Client: The target is glycine cleavage system protein H from Carnobacteriaceae: MTVKYHNNGIWIEKMNETDYRIGLSEKGQDDVGEVMFAEITENDGKLEQGDAFLNVEGAKAVTEITLPFSASVKETHKELEDEPALLNKEDKAKNWIITVTEVAASVWESLDTELAFDKEAEA

The starting nanobody is: QLQLVESGGGLVQAGGSLRLSCTASGSPVVAGWFRQGPGKEREFVASIRMSTGTTSYVDSVKGRFTISRDNAKNTLYLQMNSLKSEDTAVYYCAAVWKVNGKYELHWGKGTRVTVSS

Co-folded model of the target and the binder:
Amino acid sequence: MTVKYHNNGIWIEKMNETDYRIGLSEKGQDDVGEVMFAEITENDGKLEQGDAFLNVEGAKAVTEITLPFSASVKETHKELEDEPALLNKEDKAKNWIITVTEVAASVWESLDTELAFDKEAEA
Amino acid sequence: QLQLVESGGGLVQAGGSLRLSCTASGSPVVAGWFRQGPGKEREFVASIRMSTGTTSYVDSVKGRFTISRDNAKNTLYLQMNSLKSEDTAVYYCAAVWKVNGKYELHWGKGTRVTVSS
Repeated sequence: MTVKYHNNGIWIEKMNETDYRIGLSEKGQDDVGEVMFAEITENDGKLEQGDAFLNVEGAKAVTEITLPFSASVKETHKELEDEPALLNKEDKAKNWIITVTEVAASVWESLDTELAFDKEAEA
Repeated sequence: QLQLVESGGGLVQAGGSLRLSCTASGSPVVAGWFRQGPGKEREFVASIRMSTGTTSYVDSVKGRFTISRDNAKNTLYLQMNSLKSEDTAVYYCAAVWKVNGKYELHWGKGTRVTVSS
């Protein structure tokens, strides 16, 4: 039910007691512009804080999206590499990137509860 | 070195067709087309992933535009059919290369397409 955010351009949704889904927020979409290329970074099922999990190339920017916390990767949205324009959609069923587990409760509680566009003006 | 050269733009009546061409140097990982209409931001039109040949399109052009490539000529094509006035824009070829472990996106200078009613 609850969706939270990080100012690097992601939304995080709590799917159940253990699972969280992560996708490209409206701020992230605006930062990058219309996406032409996406690549989910290869991993061994574990991401540490600061690890990149998506390379994205859009009309406004070329960037790596990093995870601001540690987590274990349960599922990746493999279709993004074939259909990167899914990241341009508003529908979270389309613009999601990974599903993760093992997110500390303190991390979840610390995430932003509202999408903040005024912070996106900072480079 | 990394060059993108577009051609094929012009004036066409609504319902008509044009084919855009773009010659790219080197070996990009993805190439495609963006467009910028009057008073609008640059928007994605179509792309092709070079490793797989997989194509992607913005919804407004699906069924009307076809992106393709000729690897022997290092040339990307955009076949535009059933053109509408809202397709009027400068069309930019774009491509992404991986250079020294980093992705770089580069743009052509653009080719103007005008669709008259």

Consultant: Every structure and binding effect here is a computed prediction, not a measurement.

Client: What does R49Q+Y103F do to the binder?

Consultant: R49 rests against target F37 and E81 and hydrogen-bonds to the A38 and E81 backbones. Y103 contacts target F37, N55 and E57 and hydrogen-bonds to E39. Predicted binding is reduced, with no reliable pose. Phenylalanine lacks the hydroxyl for bonding to E39, though either mutation could be responsible.

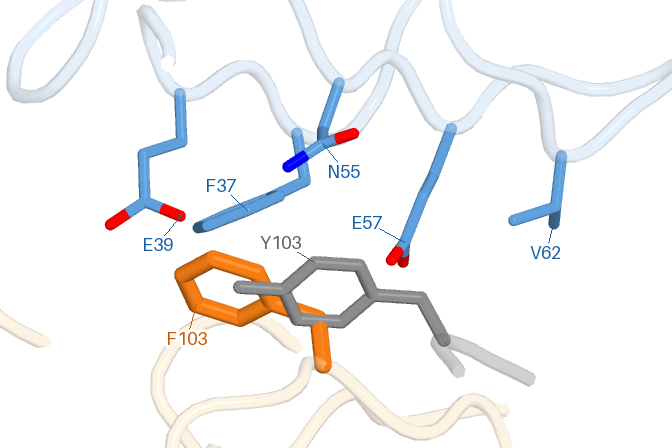
Y103F near target F37, E39, N55 and E57, with the old side chain gray, the new orange and target residues blue. The close-ups each come from a single predicted structure, whose polar contacts are dashed; the text follows the consensus of the predictions, so the two can differ.

Client: And T54S+L105M?

Consultant: T54 touches target D82, while L105 only grazes M36, E57, G58 and V62. This variant is expected to enhance affinity greatly and becomes the parent, the base for further mutations. S54 hydrogen-bonds to D82, M105 settles against M36, E57 and G58, and binder F44 gains a backbone hydrogen bond to target E34. Flexible methionine may fit where branched leucine falls short, but its contribution isn't isolated.

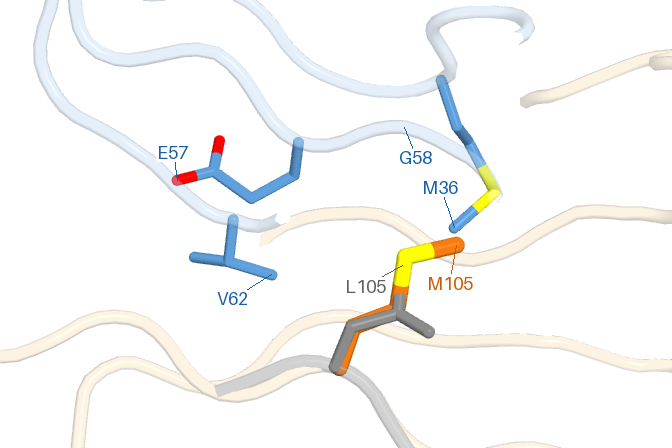
L105M beside target M36, E57, G58 and V62.

Client: What about S47T+S56T?

Consultant: S47 sits against target M36, and S56 against E83. Predicted binding is sharply reduced, and no dependable complex emerges. The added methyl groups may crowd a close fit.

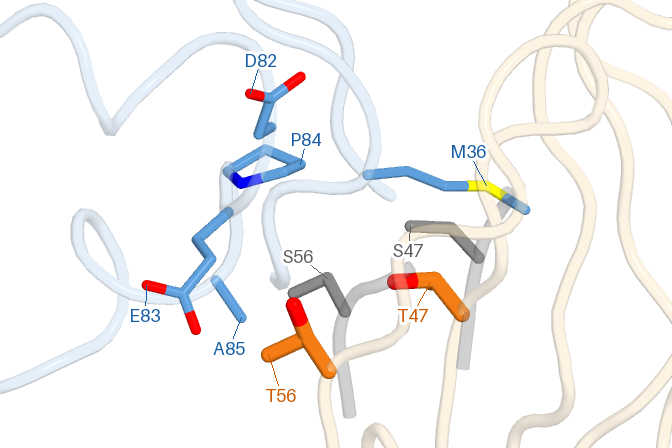
S47T+S56T with target M36, E83 and A85.

Client: How does S56Y+M105L fare?

Consultant: S56 contacts target E83, and M105 lies across M36, E57 and G58. The pair is expected to reduce affinity greatly. Its pose is uncertain, but both tyrosine's bulk and the loss of methionine's reach are plausible causes.

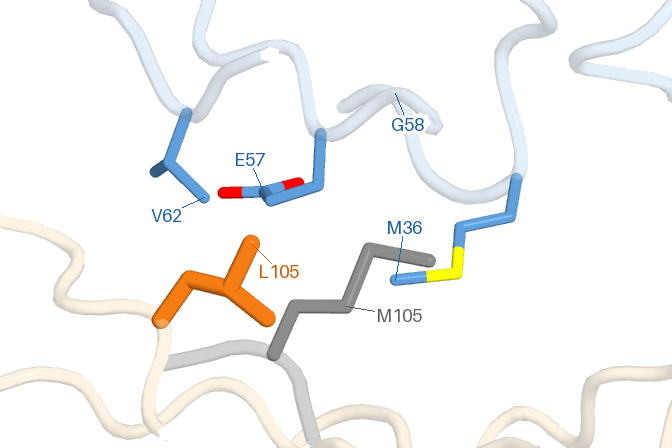
M105L near target M36, E57 and G58.

Client: And A31Y+S54T?

Consultant: A31 just brushes target M36, and S54 hydrogen-bonds to D82. Predicted binding is improved, making this the parent. Y31 remains marginal, while T54 touches D82 without the hydrogen bond. That bond appears dispensable, but the contacts don't explain the gain.

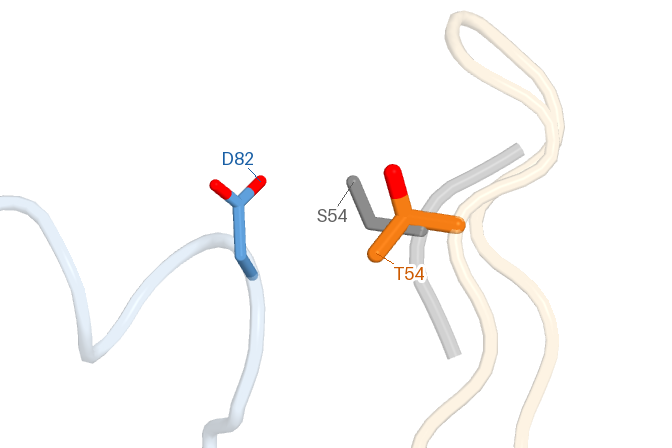
S54T beside target D82.

Client: What happens with S56Y+K98R?

Consultant: S56 meets target E83, and K98 hardly reaches E39. Predicted binding is greatly reduced, with no trustworthy pose. Since lysine to arginine preserves the charge at a peripheral position, the recurring tyrosine is the likelier cause.

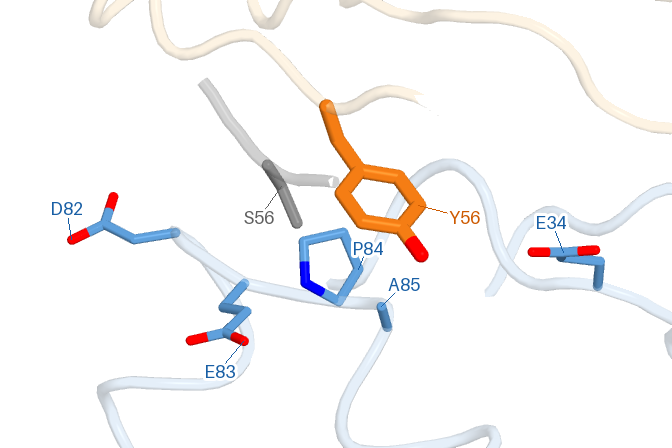
S56Y among target D82, E83, P84 and A85.

Client: And Y31E+W97Y?

Consultant: Y31 grazes target M36, and W97 has no persistent target contact. These mutations are expected to enhance affinity, and both pass into the parent. Binder E31 and Y97 engage the target no more than their predecessors, so any benefit may be indirect, perhaps through loop shape.

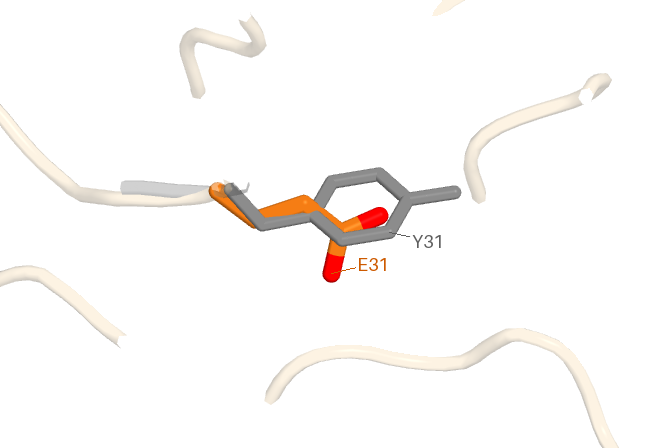
Y31E, with no target residue close enough to draw.

Client: What about V30Y+V96I?

Consultant: V30 nestles against target M36 and F37, and V96 against E57. Predicted binding is strongly reduced. Y30 contacts target F37 and P84 and hydrogen-bonds to the E81 backbone, I96 adds M36 and F37, and binder R49 gains salt bridges to E81 and D82. However, binder V29 and R49 lose F37, and M105 loses G58. The larger residues may disturb packing that matters more than the added contacts.

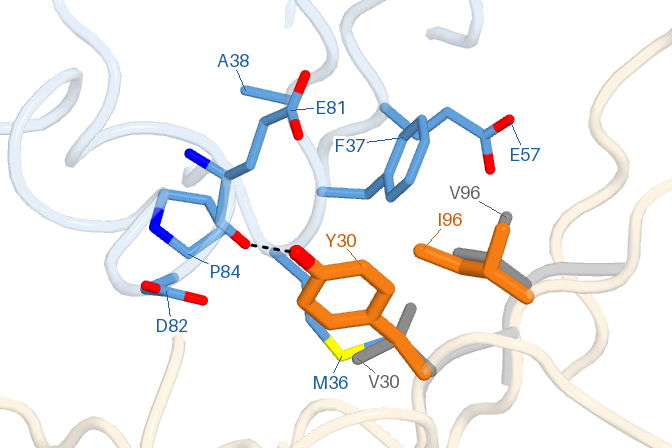
V30Y+V96I with target M36, F37, E57, E81 and P84.

Client: And V29I+R49Q?

Consultant: Both original residues touch target F37, and R49 hydrogen-bonds to the E81 backbone. Predicted binding is essentially unchanged, so the parent stays. I29 retains F37, while Q49 keeps only the hydrogen bond. Binder R42 now touches target A59, and binder E41 approaches the like-charged target D30. Arginine's charge seems unnecessary at 49, which casts suspicion on Y103F in the earlier pair.

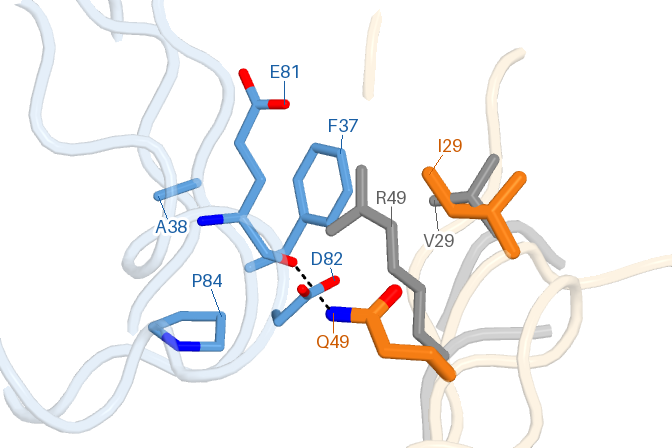
V29I+R49Q near target F37, A38 and E81.

Client: How about G32H+Y103H?

Consultant: G32 skims target M36, while Y103 contacts F37, N55, E57 and E39. The variant is expected to reduce affinity greatly and cannot be placed reliably. Histidine may be too large at 32, or too short to replace tyrosine at 103.

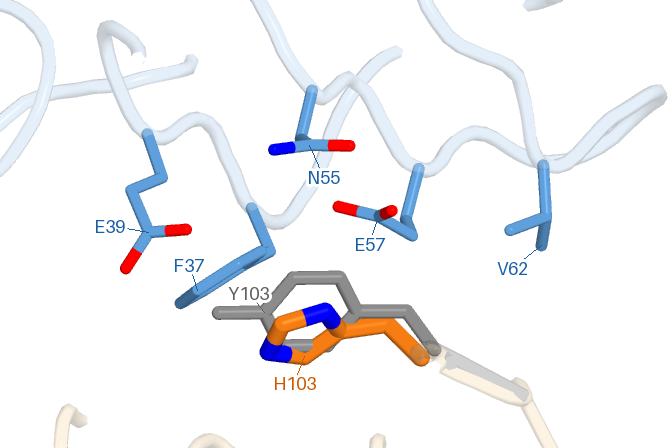
Y103H overlaid on the parent's pose, near target F37, E39, N55 and E57.

Client: And G32L+R49W?

Consultant: G32 lies at the edge of target M36, and R49 engages F37 and the E81 backbone. Predicted binding is steeply reduced, leaving the pose unresolved. Leucine may not fit glycine's space, and rigid tryptophan may miss the backbone bond that arginine and glutamine both make.

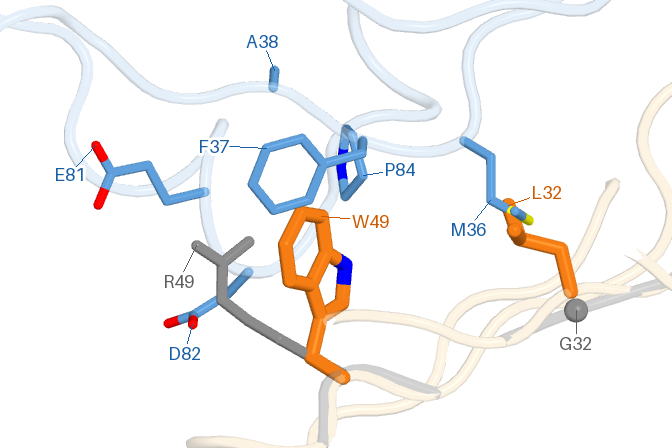
G32L+R49W overlaid on the parent's pose, with target M36, F37 and E81.

Client: What does T54S+S56Y do?

Consultant: T54 leans on target D82, and S56 now only brushes D82, E83 and A85. Predicted binding is greatly reduced. S54 loses steady contact, while Y56 presses against E83 and A85. As serine at 54 is tolerated in an earlier parent, tyrosine probably disrupts the fit despite its added contacts.

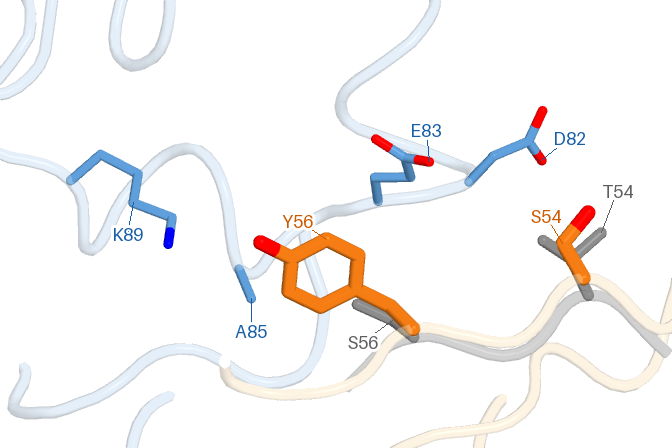
T54S+S56Y beside target D82, E83 and A85.

Client: And V30I+M105L?

Consultant: V30 contacts target M36 and F37, and M105 contacts M36 and G58. This pair is expected to reduce affinity. I30 keeps both partners, but L105 makes only glancing contact, and binder R49 loses F37. That supports a preference for methionine at 105, though isoleucine may share the cost.

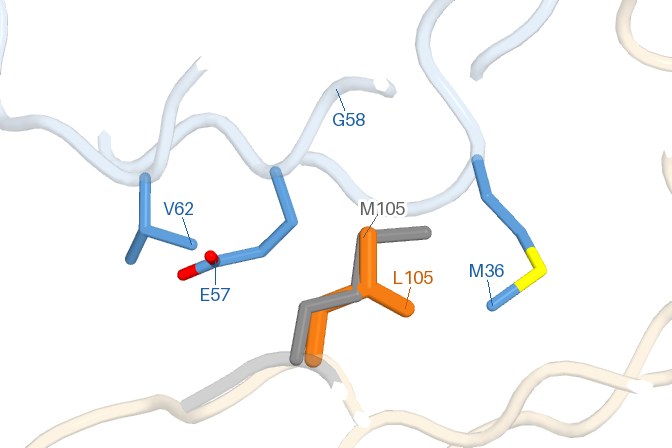
M105L with target M36, G58 and V62.

Client: What about V29P+S56G?

Consultant: V29 rests on target F37, and S56 skirts D82, E83 and A85. Predicted binding is sharply reduced, without a convincing pose. Proline restricts the backbone and glycine loosens it, so either could reshape the binding surface.

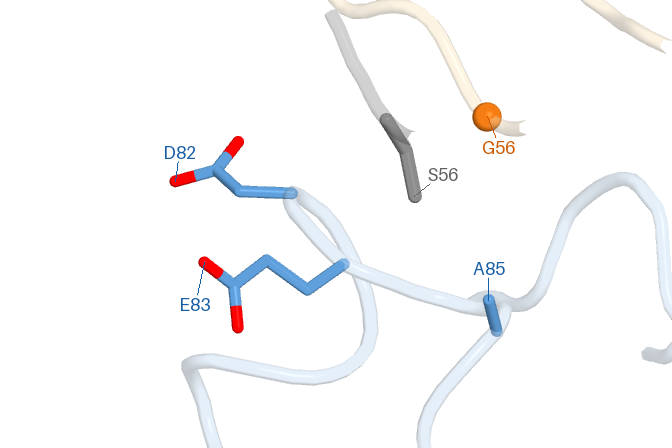
S56G near target D82, E83 and A85.

Client: And S47W+S56N?

Consultant: S47 touches target M36, and S56 lightly meets D82, E83 and A85. A large reduction in affinity is expected. The new contacts are uncertain, but tryptophan plausibly takes up room that M36 needs.

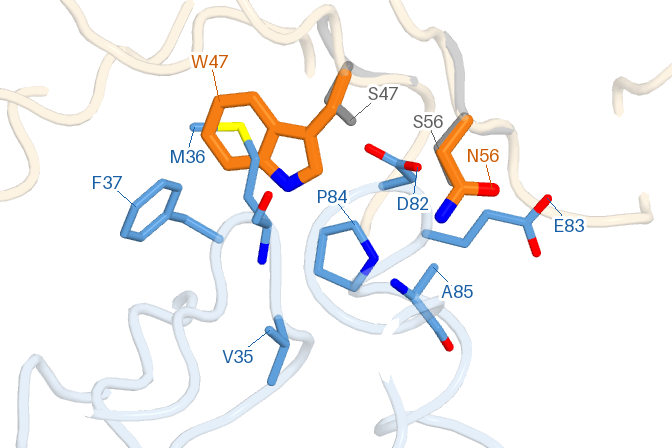
S47W+S56N overlaid on the parent's pose, near target M36, F37 and E83.

Client: How does S56M+A95R compare?

Consultant: Both original residues make faint contact, S56 with target D82, E83 and A85, and A95 with M36. Predicted binding is strongly reduced, with no clear docking arrangement. Long side chains may crowd the interface or disturb the nanobody's own packing.

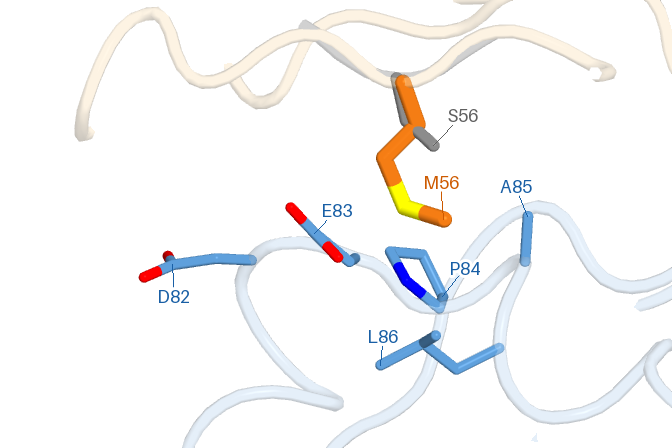
S56M overlaid on the parent's pose, beside target D82, E83 and A85.

Client: And S47G+T54N?

Consultant: S47 adjoins target M36, and T54 adjoins D82. The variant is expected to reduce affinity greatly and yields no reliable pose. Glycine may remove useful support for M36, although asparagine could also contribute.

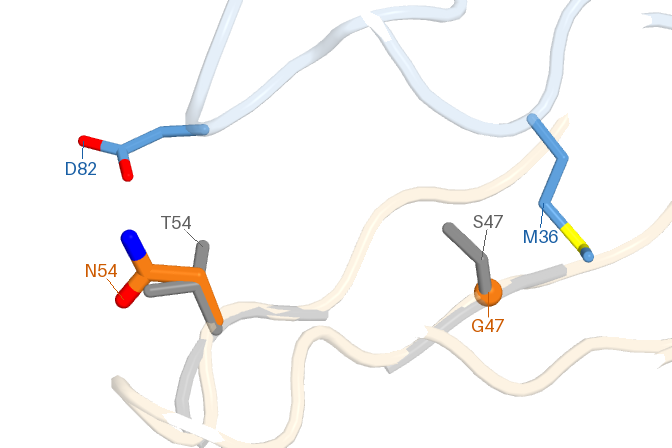
S47G+T54N overlaid on the parent's pose, with target M36 and D82.

Client: What about S47G+M105V?

Consultant: S47 and M105 both contact target M36, and M105 also reaches G58. Predicted binding is greatly reduced, and the geometry is uncertain. Shortening both residues probably leaves M36 less enclosed.

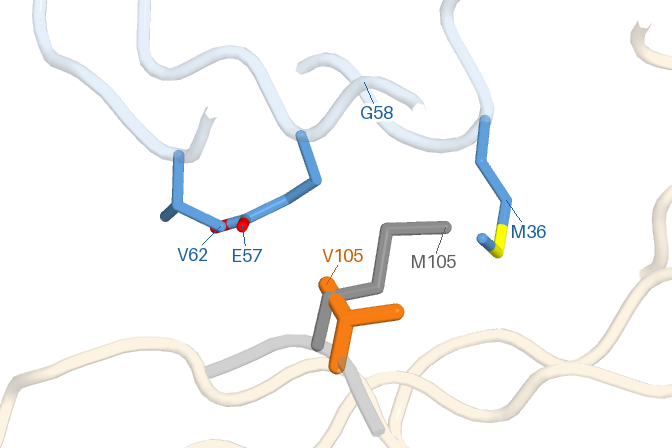
M105V near target M36, E57 and G58.

Client: Which design comes out best?

Consultant: The parent carrying A31E+W97Y+L105M, with threonine back at 54, has greatly improved predicted binding over the start: QLQLVESGGGLVQAGGSLRLSCTASGSPVVEGWFRQGPGKEREFVASIRMSTGTTSYVDSVKGRFTISRDNAKNTLYLQMNSLKSEDTAVYYCAAVYKVNGKYEMHWGKGTRVTVSS

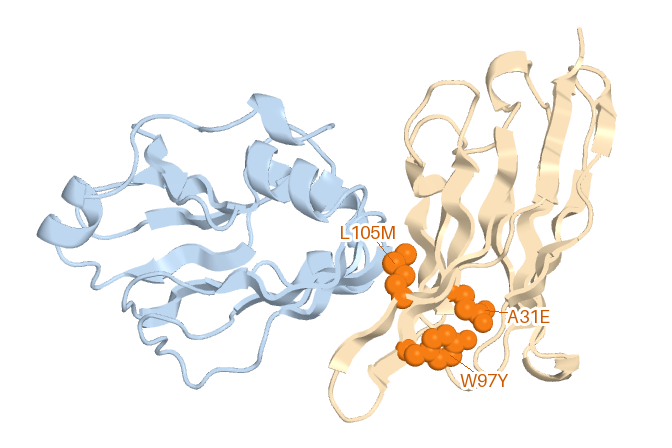
The final complex, with the target pale blue, the binder pale orange and side chains that differ from the start as orange spheres.

Client: So what does this target want from a binder?

Consultant: The predictions favor close, largely hydrophobic packing around target M36 and F37. In the confidently modelled final complex, binder V30, F34, F44, S47, A94 and M105 surround M36, while V29, V30, R49 and Y103 meet F37. Binder E41 and D59 add salt bridges to target K60 and K89, though no variant tests these.

The preferred binder side chains appear to be flexible methionine at 105, tyrosine at 103 for its ring and its bond to target E39, compact valine at 30, and a flexible hydrogen-bond donor at 49 for the target's E81 backbone. Position 54 accepts serine or threonine, and E31 with Y97 is favored for reasons the contacts don't reveal.

The predictions also favor keeping serine at 47 and 56 and glycine at 32, since every variant replacing one fares much worse. They argue against adding bulk at 30 and 96 together, or shortening 105. Because the mutations come in pairs, each single-position preference remains an inference.